# Nanobody mutations at the surface of CsgC

Our target is the curli assembly protein CsgC from Hymenobacter psychrotolerans.

Target sequence: MALKLFLGLIMASLFQGVPKAQLPCQASIIFQQPEAGQLSVQAQCQNNTAAEFRIRYDMVQEKQGPSGSTSNRQSGWATVGAGQRKILSSIRLSMQPADAYSVQLRIFDQQGQLVAQDSLVRPAR

Starting nanobody, numbered sequentially rather than by an antibody scheme: DVQLQASGGGSVQAGGSLRLSCVASQNLPPDTVMGWYRQVPGSQRERVALILDVFVFYAGSVEGRFTISRDNAKNSIYLQMNNLKPEDSAVYYCRAFNEDDYWGQGTQVTVSS

The two are predicted to dock like this:
């Protein structure tokens, strides 16, 4: 009885106190505007664990509007150190206010399971 | 140090509307990305909407229903949420990101059937 209560308290503390430790990786799409009319789009992975891991990433983006239509896919493998925030890929593109844009970042473990994702849509204006 | 104060959450029925507000304690550089994230217990925080200068971006699940906006005079961003669905129920957090990363405390949105 005492051992079950002790284990229960430990599990509850770990669950409540370290929510990010449940998620091995966090995917982020980071936007920057280096110059007017230009958008920098970066794929990042934050390793929230104490162990190095190897991932495969896939970033798909589409743009449509006055500047024309484009579609781009960037993918590869990366090793992300314990606690590291690693830039996986980066692209710069011209962007006008009327352009529609979408981007999706997916991160997979070595077994091919999706472990993190991020996505965004910019509607046409 | 920058503090973000989010407000405007509450309970509504499906199809309803809410407007969230986030006030920064001081002016932020114009290259600061500001936005809204949401989290359901047991899940990762997911990005909902971002604003960078004149560019706005949305999660596909909210595009067409949610509108992010900014009022520089009040150091504030807003999230107008229309046609709310039960799946939109979450704690909503505002974020400001440049060289530094700031988060607000969150505001609860509950949408009932």
């Amino acid at each position: 009885m005492a051992l079950k209560l002790f284990l229960g308290l430990i599990m509850a503390s770990l669950f409540q106190g370290v929510p990010k430790a449940q998620l091995p990786c966090q995917a982020s799409i980071i936007f920057q505007q280096p110059e007017a009319g230009q958008l920098s789009v970066q794929a990042q992975c934050q390793n929230n664990t104490a162990a190095e891991f190897r991932i495969r990433y896939d970033m798909v983006q589409e743009k449509q509007g006055p500047s024309g239509s484009t579609s781009n896919r960037q993918s590869g493998w990366a090793t992300v150190g314990a606690g590291q925030r690693k830039i996986l890929s980066s692209i710069r593109l011209s962007m006008q206010p009327a352009d529609a844009y979408s981007v999706q970042l997916r991160i997979f473990d070595q077994q091919g399971q999706l472990v993190a994702q991020d996505s965004l849509v910019r509607p046409a204006r | 140090d920058v503090q973000l104060q989010a407000s405007g959450g509450g309970s509504v029925q499906a199809g309803g509307s809410l407007r969230l507000s986030c006030v920064a304690s001081q002016n932020l550089p114009p290259d600061t990305v500001m936005g809204w994230y949401r989290q359901v217990p047991g899940s990762q925080r997911e990005r909902v909407a971002l604003i960078l200068d004149v560019f706005v971006f949305y999660a596909g699940s909210v595009e067409g229903r949610f509108t992010i906006s900014r009022d520089n005079a009040k150091n504030s961003i807003y999230l107008q949420m229309n046609n709310l669905k039960p799946e939109d129920s979450a704690v909503y957090y505002c974020r400001a990101f440049n060289e530094d990363d700031y988060w607000g405390q969150g505001t609860q949105v509950t949408v009932s059937s």

Structures and outcomes alike are computed, not measured, with each mutation's effect judged from the score of a predicted interface.

## L50M and F57Q

We begin with L50M and F57Q in CDR2, a variant far inferior to the start by the score. The binder's L50 lies against target F31, while its F57 nestles among F31, L39, Y101, L120 and R122. The variant has no reliable placement on the target. Putting a polar amide into that largely hydrophobic patch is a plausible cause, though the methionine may share the blame.

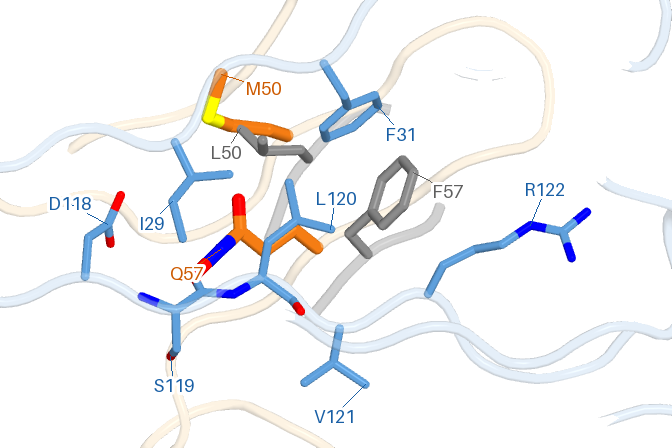
F57Q and L50M near target F31, L120 and R122, with old side chains in gray, new ones in orange and target residues in blue. The close-ups each come from a single predicted structure, whose polar contacts are dashed; some don't hold up in repeat predictions, and the text doesn't count them.

## L52Y and F57N

Next come L52Y and F57N, and the score again puts the variant far below the start. In CDR2, L52 originally rests along target F31, Q32 and Q33. We get no trustworthy arrangement to inspect, but tyrosine may crowd that stretch, and asparagine offers little of the nonpolar surface of F57.

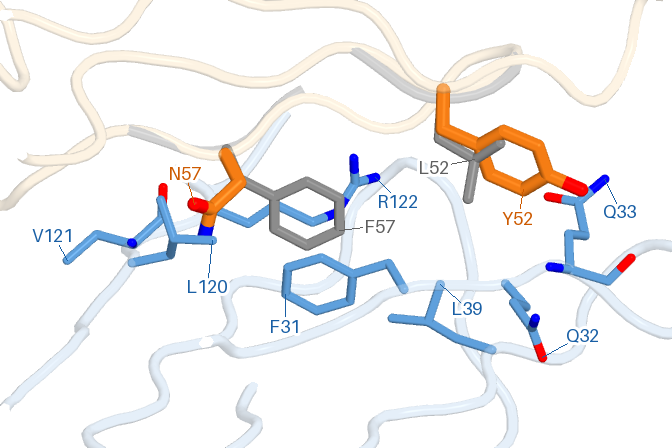
F57N and L52Y laid onto the earlier design's pose, near target F31, Q33 and L120.

## V33I and Y58R

V33I in CDR1 with Y58R in CDR2 is also far inferior. The binder's V33 only grazes target F31. Its Y58 forms a backbone-to-backbone hydrogen bond with target V121 and leans on P123. Aromatic rings suit proline, so losing this one could matter, but the variant's position is too uncertain to tell.

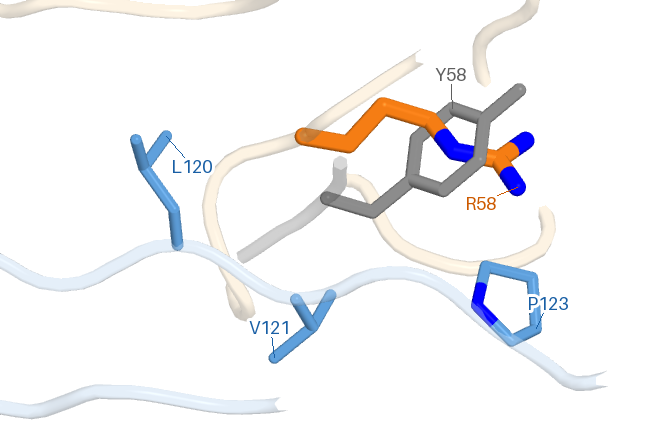
Y58R beside target L120, V121 and P123.

## F55W and F57W

With F55W and F57W, we have a variant that is inferior by the score. The binder's F55, in CDR2, normally contacts target Q33, M95 and R122, sharing that arginine with F57. Both positions stay aromatic, yet no dependable binding mode emerges. Perhaps two tryptophans are too bulky for this surface.

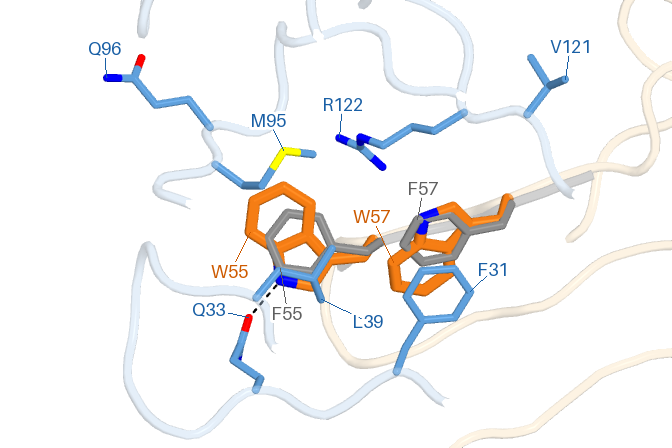
F57W and F55W near target F31, L39, M95 and R122.

## D53S and F55Y

The CDR2 pair D53S and F55Y is superior to the start by the score. Serine keeps the hydrogen bond that aspartate made to target Q33, without the charge. Y55 retains the contacts with target M95 and R122, exchanges Q33 for L39, and adds a hydrogen bond to the M95 backbone. That bond suits tyrosine's hydroxyl and could explain the gain, although the mutations are not tested separately. Both go forward as the running best.

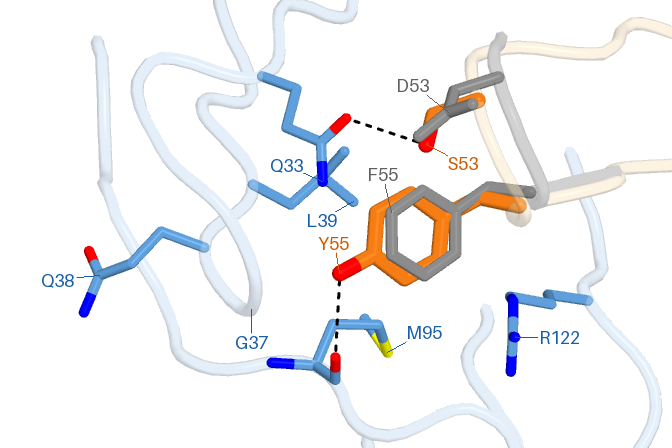
F55Y and D53S with target Q33, L39, M95 and R122.

## L52N and F97W

Now take L52N with F97W in CDR3: far inferior to the running best. Beforehand, the binder's L52 sits against target F31 and Q32, and its F97 just brushes I30. Afterwards, the complex cannot be modelled with confidence. Asparagine may be too polar for the leucine's place, or tryptophan awkward near I30.

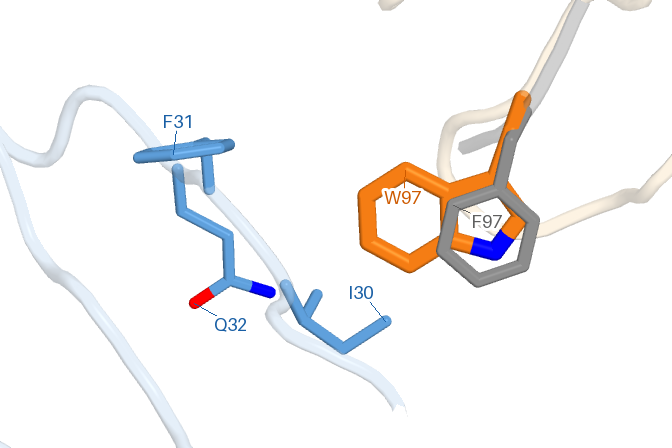
F97W laid onto the earlier design's pose, beside target I30, F31 and Q32.

## V56P and Y58F

By the score, V56P and Y58F in CDR2 leave us far below the running best. F58 preserves both the V121 backbone bond and the P123 contact. Position 56 remains marginal, moving from target R122 and P123 to V121 and R122. Elsewhere, though, binder S53 loses its bond to target Q33, and Y55 leaves L39. Proline's constrained backbone may distort CDR2, but we cannot rule out a cost from the missing hydroxyl.

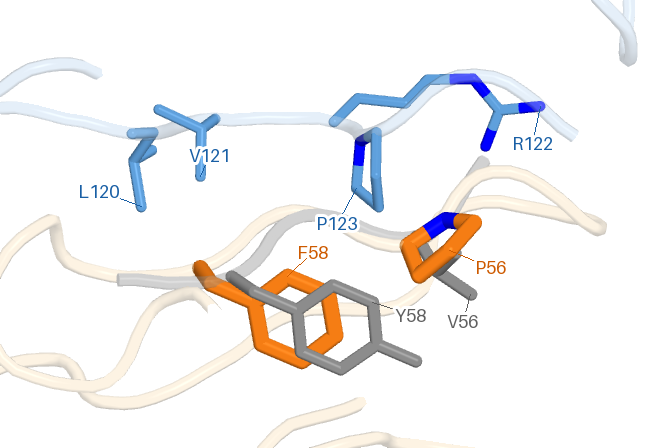
Y58F and V56P along target L120, V121, R122 and P123.

## Y58R and F97M

Combining Y58R with F97M gives a far inferior variant. Here R58 still bonds to the backbone of target V121 and still meets P123, while M97 loses the faint touch that F97 had with I30. These small differences do not explain so large a drop.

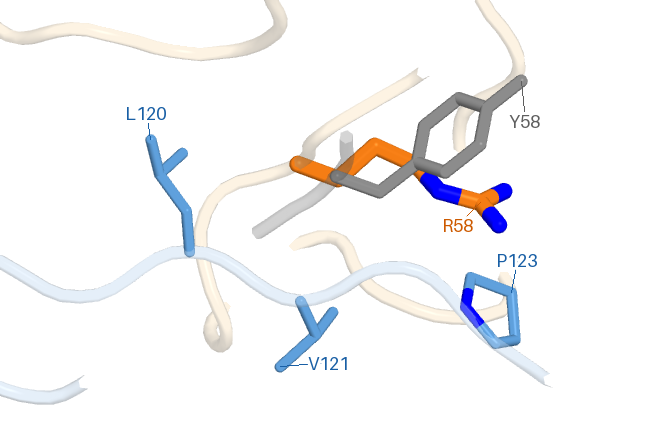
Y58R next to target L120, V121 and P123.

## L52E and F57Y

The variant carrying L52E and F57Y is far inferior by the score. E52 gives up target F31 and Q32, and Y57 keeps F31, L120 and R122 but loses L39 and Y101. The whole binder shifts: its V54 reaches target R125, S53 loses the Q33 bond, and Y55 parts from L39 and M95. A charge at 52 and a hydroxyl at 57 could each be unwelcome in these nonpolar surroundings.

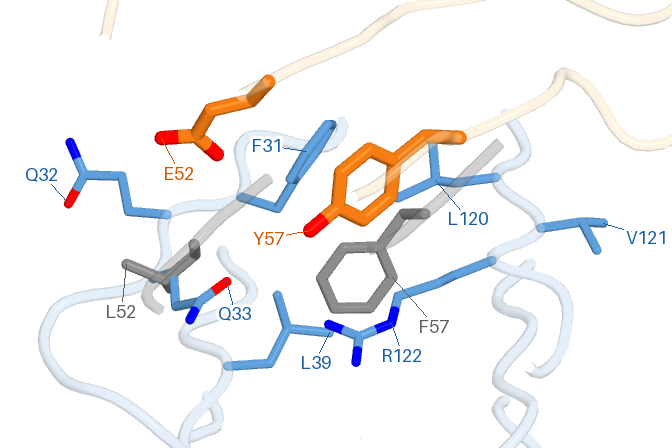
F57Y and L52E near target F31, Q32, L39 and L120.

## V56A and F97R

For V56A with F97R, the score is superior to that of the running best. Where V56 only skimmed target R122 and P123, A56 hydrogen-bonds through its backbone to R122. R97, like the phenylalanine before it, lightly touches target I30. The smaller alanine may let the CDR2 backbone settle closer, though we cannot divide the credit. Both mutations join the running best.

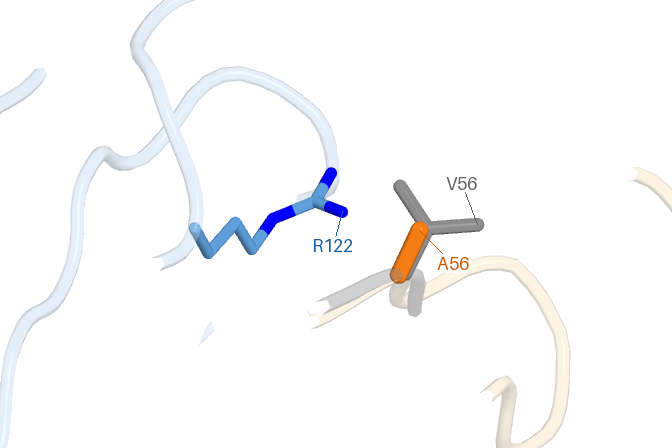
V56A beside target R122.

## L50V and Y58I

L50V together with Y58I proves inferior. The binder's L50 now spans target F31 and L120, whereas valine reaches only F31. I58 keeps the V121 backbone bond but loses P123. Binder V54 gains a backbone bond to target R122, while Y55 loses L39. Both replacements are hydrophobic, so the likely problem is reach and shape.

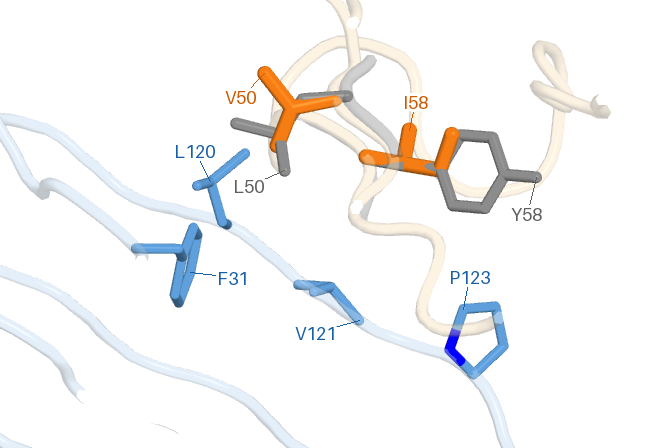
Y58I and L50V with target F31, L120, V121 and P123.

## V33W and L50T

When we pair V33W with L50T, the result is far inferior by the score. W33 turns a glancing contact with target F31 into a full one. But T50 scarcely reaches F31 and no longer meets L120, and Y55 again loses L39. Tryptophan apparently cannot make up for a short, more polar residue at 50, and its bulk may be a burden too.

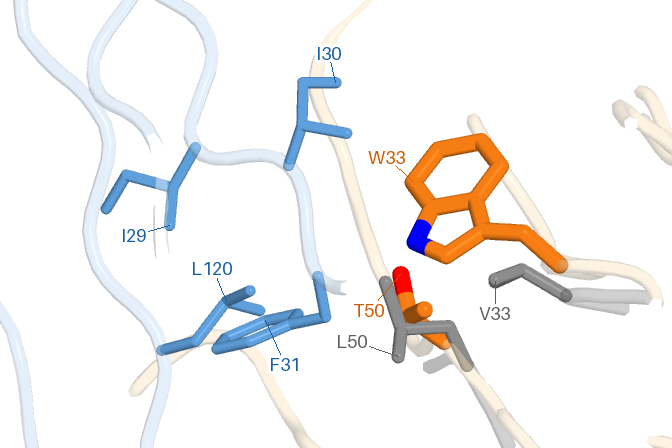
L50T and V33W near target I29, I30, F31 and L120.

## S53Y and Y58L

S53Y and Y58L make a variant far inferior to the running best. By now S53 has only a light contact with target Q33, and tyrosine fills it out. L58 holds the V121 backbone bond but lets go of P123, and Y55 loses L39. As with isoleucine, an aliphatic chain at 58 seems a poor stand-in for the ring, although Y53 may also disturb the loop.

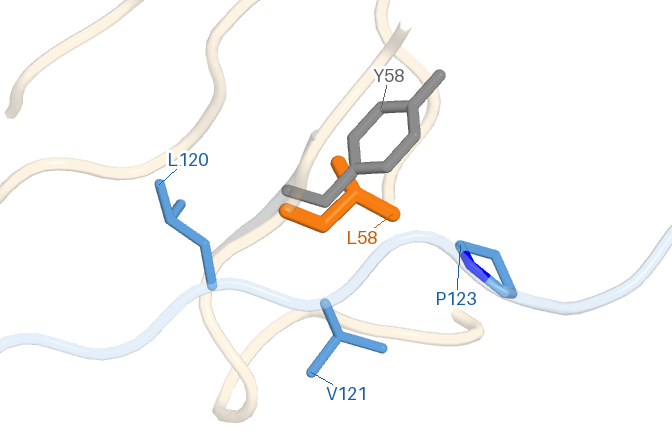
Y58L alongside target L120, V121 and P123.

## M34L and L52I

M34L in CDR1 plus L52I comes out superior by the score. Position 34 makes no lasting target contact before or after, so any effect there is presumably indirect. I52 keeps target Q32 and Q33 and trades F31 for L39. Its branching may fit this spot better while keeping it nonpolar, but the pair leaves that unproven. We carry both into the running best.

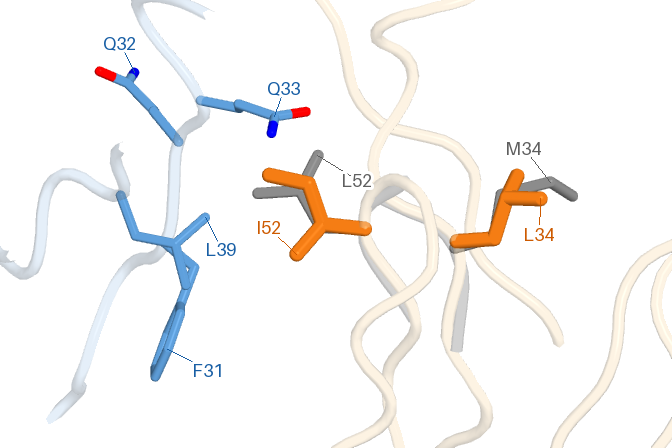
L52I and M34L, with target F31, Q32, Q33 and L39.

## V33W and Y55E

With V33W and Y55E, the score is far inferior. In the running best, Y55 bonds to the backbone of target M95 and lies against M95, Q96 and R122, while binder V33 hardly meets F31. The variant has no convincing placement. Glutamate might seem a natural partner for R122, but it lacks the ring's broad surface. W33 is also suspect, having appeared in another inferior variant.

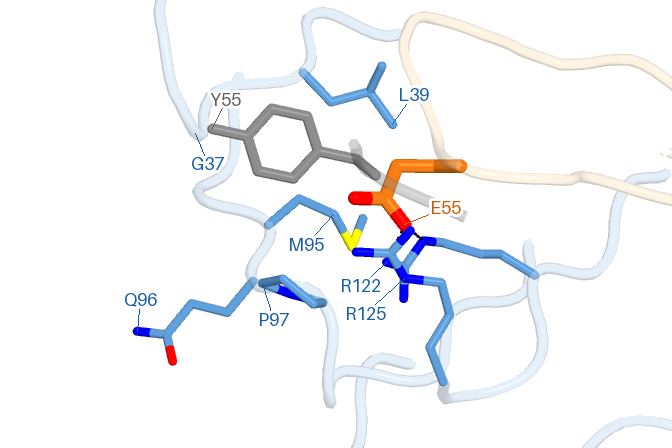
Y55E near target M95, Q96, P97 and R122.

## P30D and E99K

P30D in CDR1 and E99K in CDR3 leave the score essentially level with the running best. Neither original residue holds a steady target contact. D30 picks up a faint touch with target Q33, and K99 stays clear, which may be why reversing that charge seems to matter so little. We keep neither mutation.

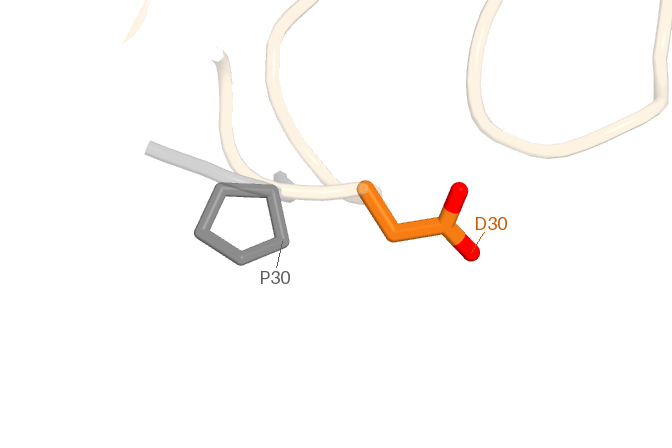
P30D, with no target residue close enough to be drawn.

## What the predictions favor against CsgC

The overall best design carries M34L, L52I, D53S, F55Y, V56A and F97R. It is far superior to the start by the score, and its predicted interface is confident.

Final sequence: DVQLQASGGGSVQAGGSLRLSCVASQNLPPDTVLGWYRQVPGSQRERVALIISVYAFYAGSVEGRFTISRDNAKNSIYLQMNNLKPEDSAVYYCRARNEDDYWGQGTQVTVSS

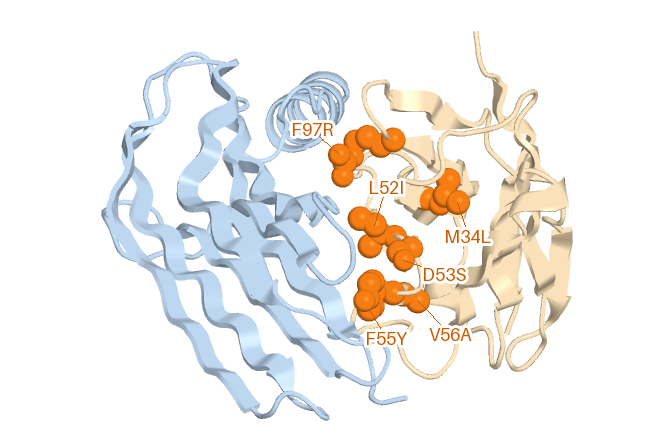
The whole final complex, with the target pale blue, the binder pale orange and side chains that differ from the start as orange spheres.

So what does this target want? The predictions favor an interface carried mainly by CDR2. At its center, F57 meets target F31, L39, M95, Y101, L120 and R122. Tyrosine at 55 offers a ring and a hydrogen bond to the M95 backbone, while tyrosine at 58 lies against P123. The backbones of binder residues 56 and 58 bond to R122 and V121, with little alanine favored at 56. Around them, the preferred choices are leucine at 50, isoleucine at 52 and serine at 53.

Two binder arginines add polar contacts. Framework R47, which is never varied, forms a salt bridge with target D118, bonds to the backbones of I29 and S119, and rests on L120. In the final model, R97 in CDR3 bonds to the F31 backbone.

Because every variant changes two residues, the warnings are inferences. The predictions argue against replacing F57 or Y58, even with another aromatic, and against shortening L50. They also disfavor polar or bulky residues at 52, glutamate or tryptophan at 55, proline at 56, and extra bulk at binder positions 33 and 53. What they favor is a closely fitting nonpolar center, with backbone hydrogen bonds around it.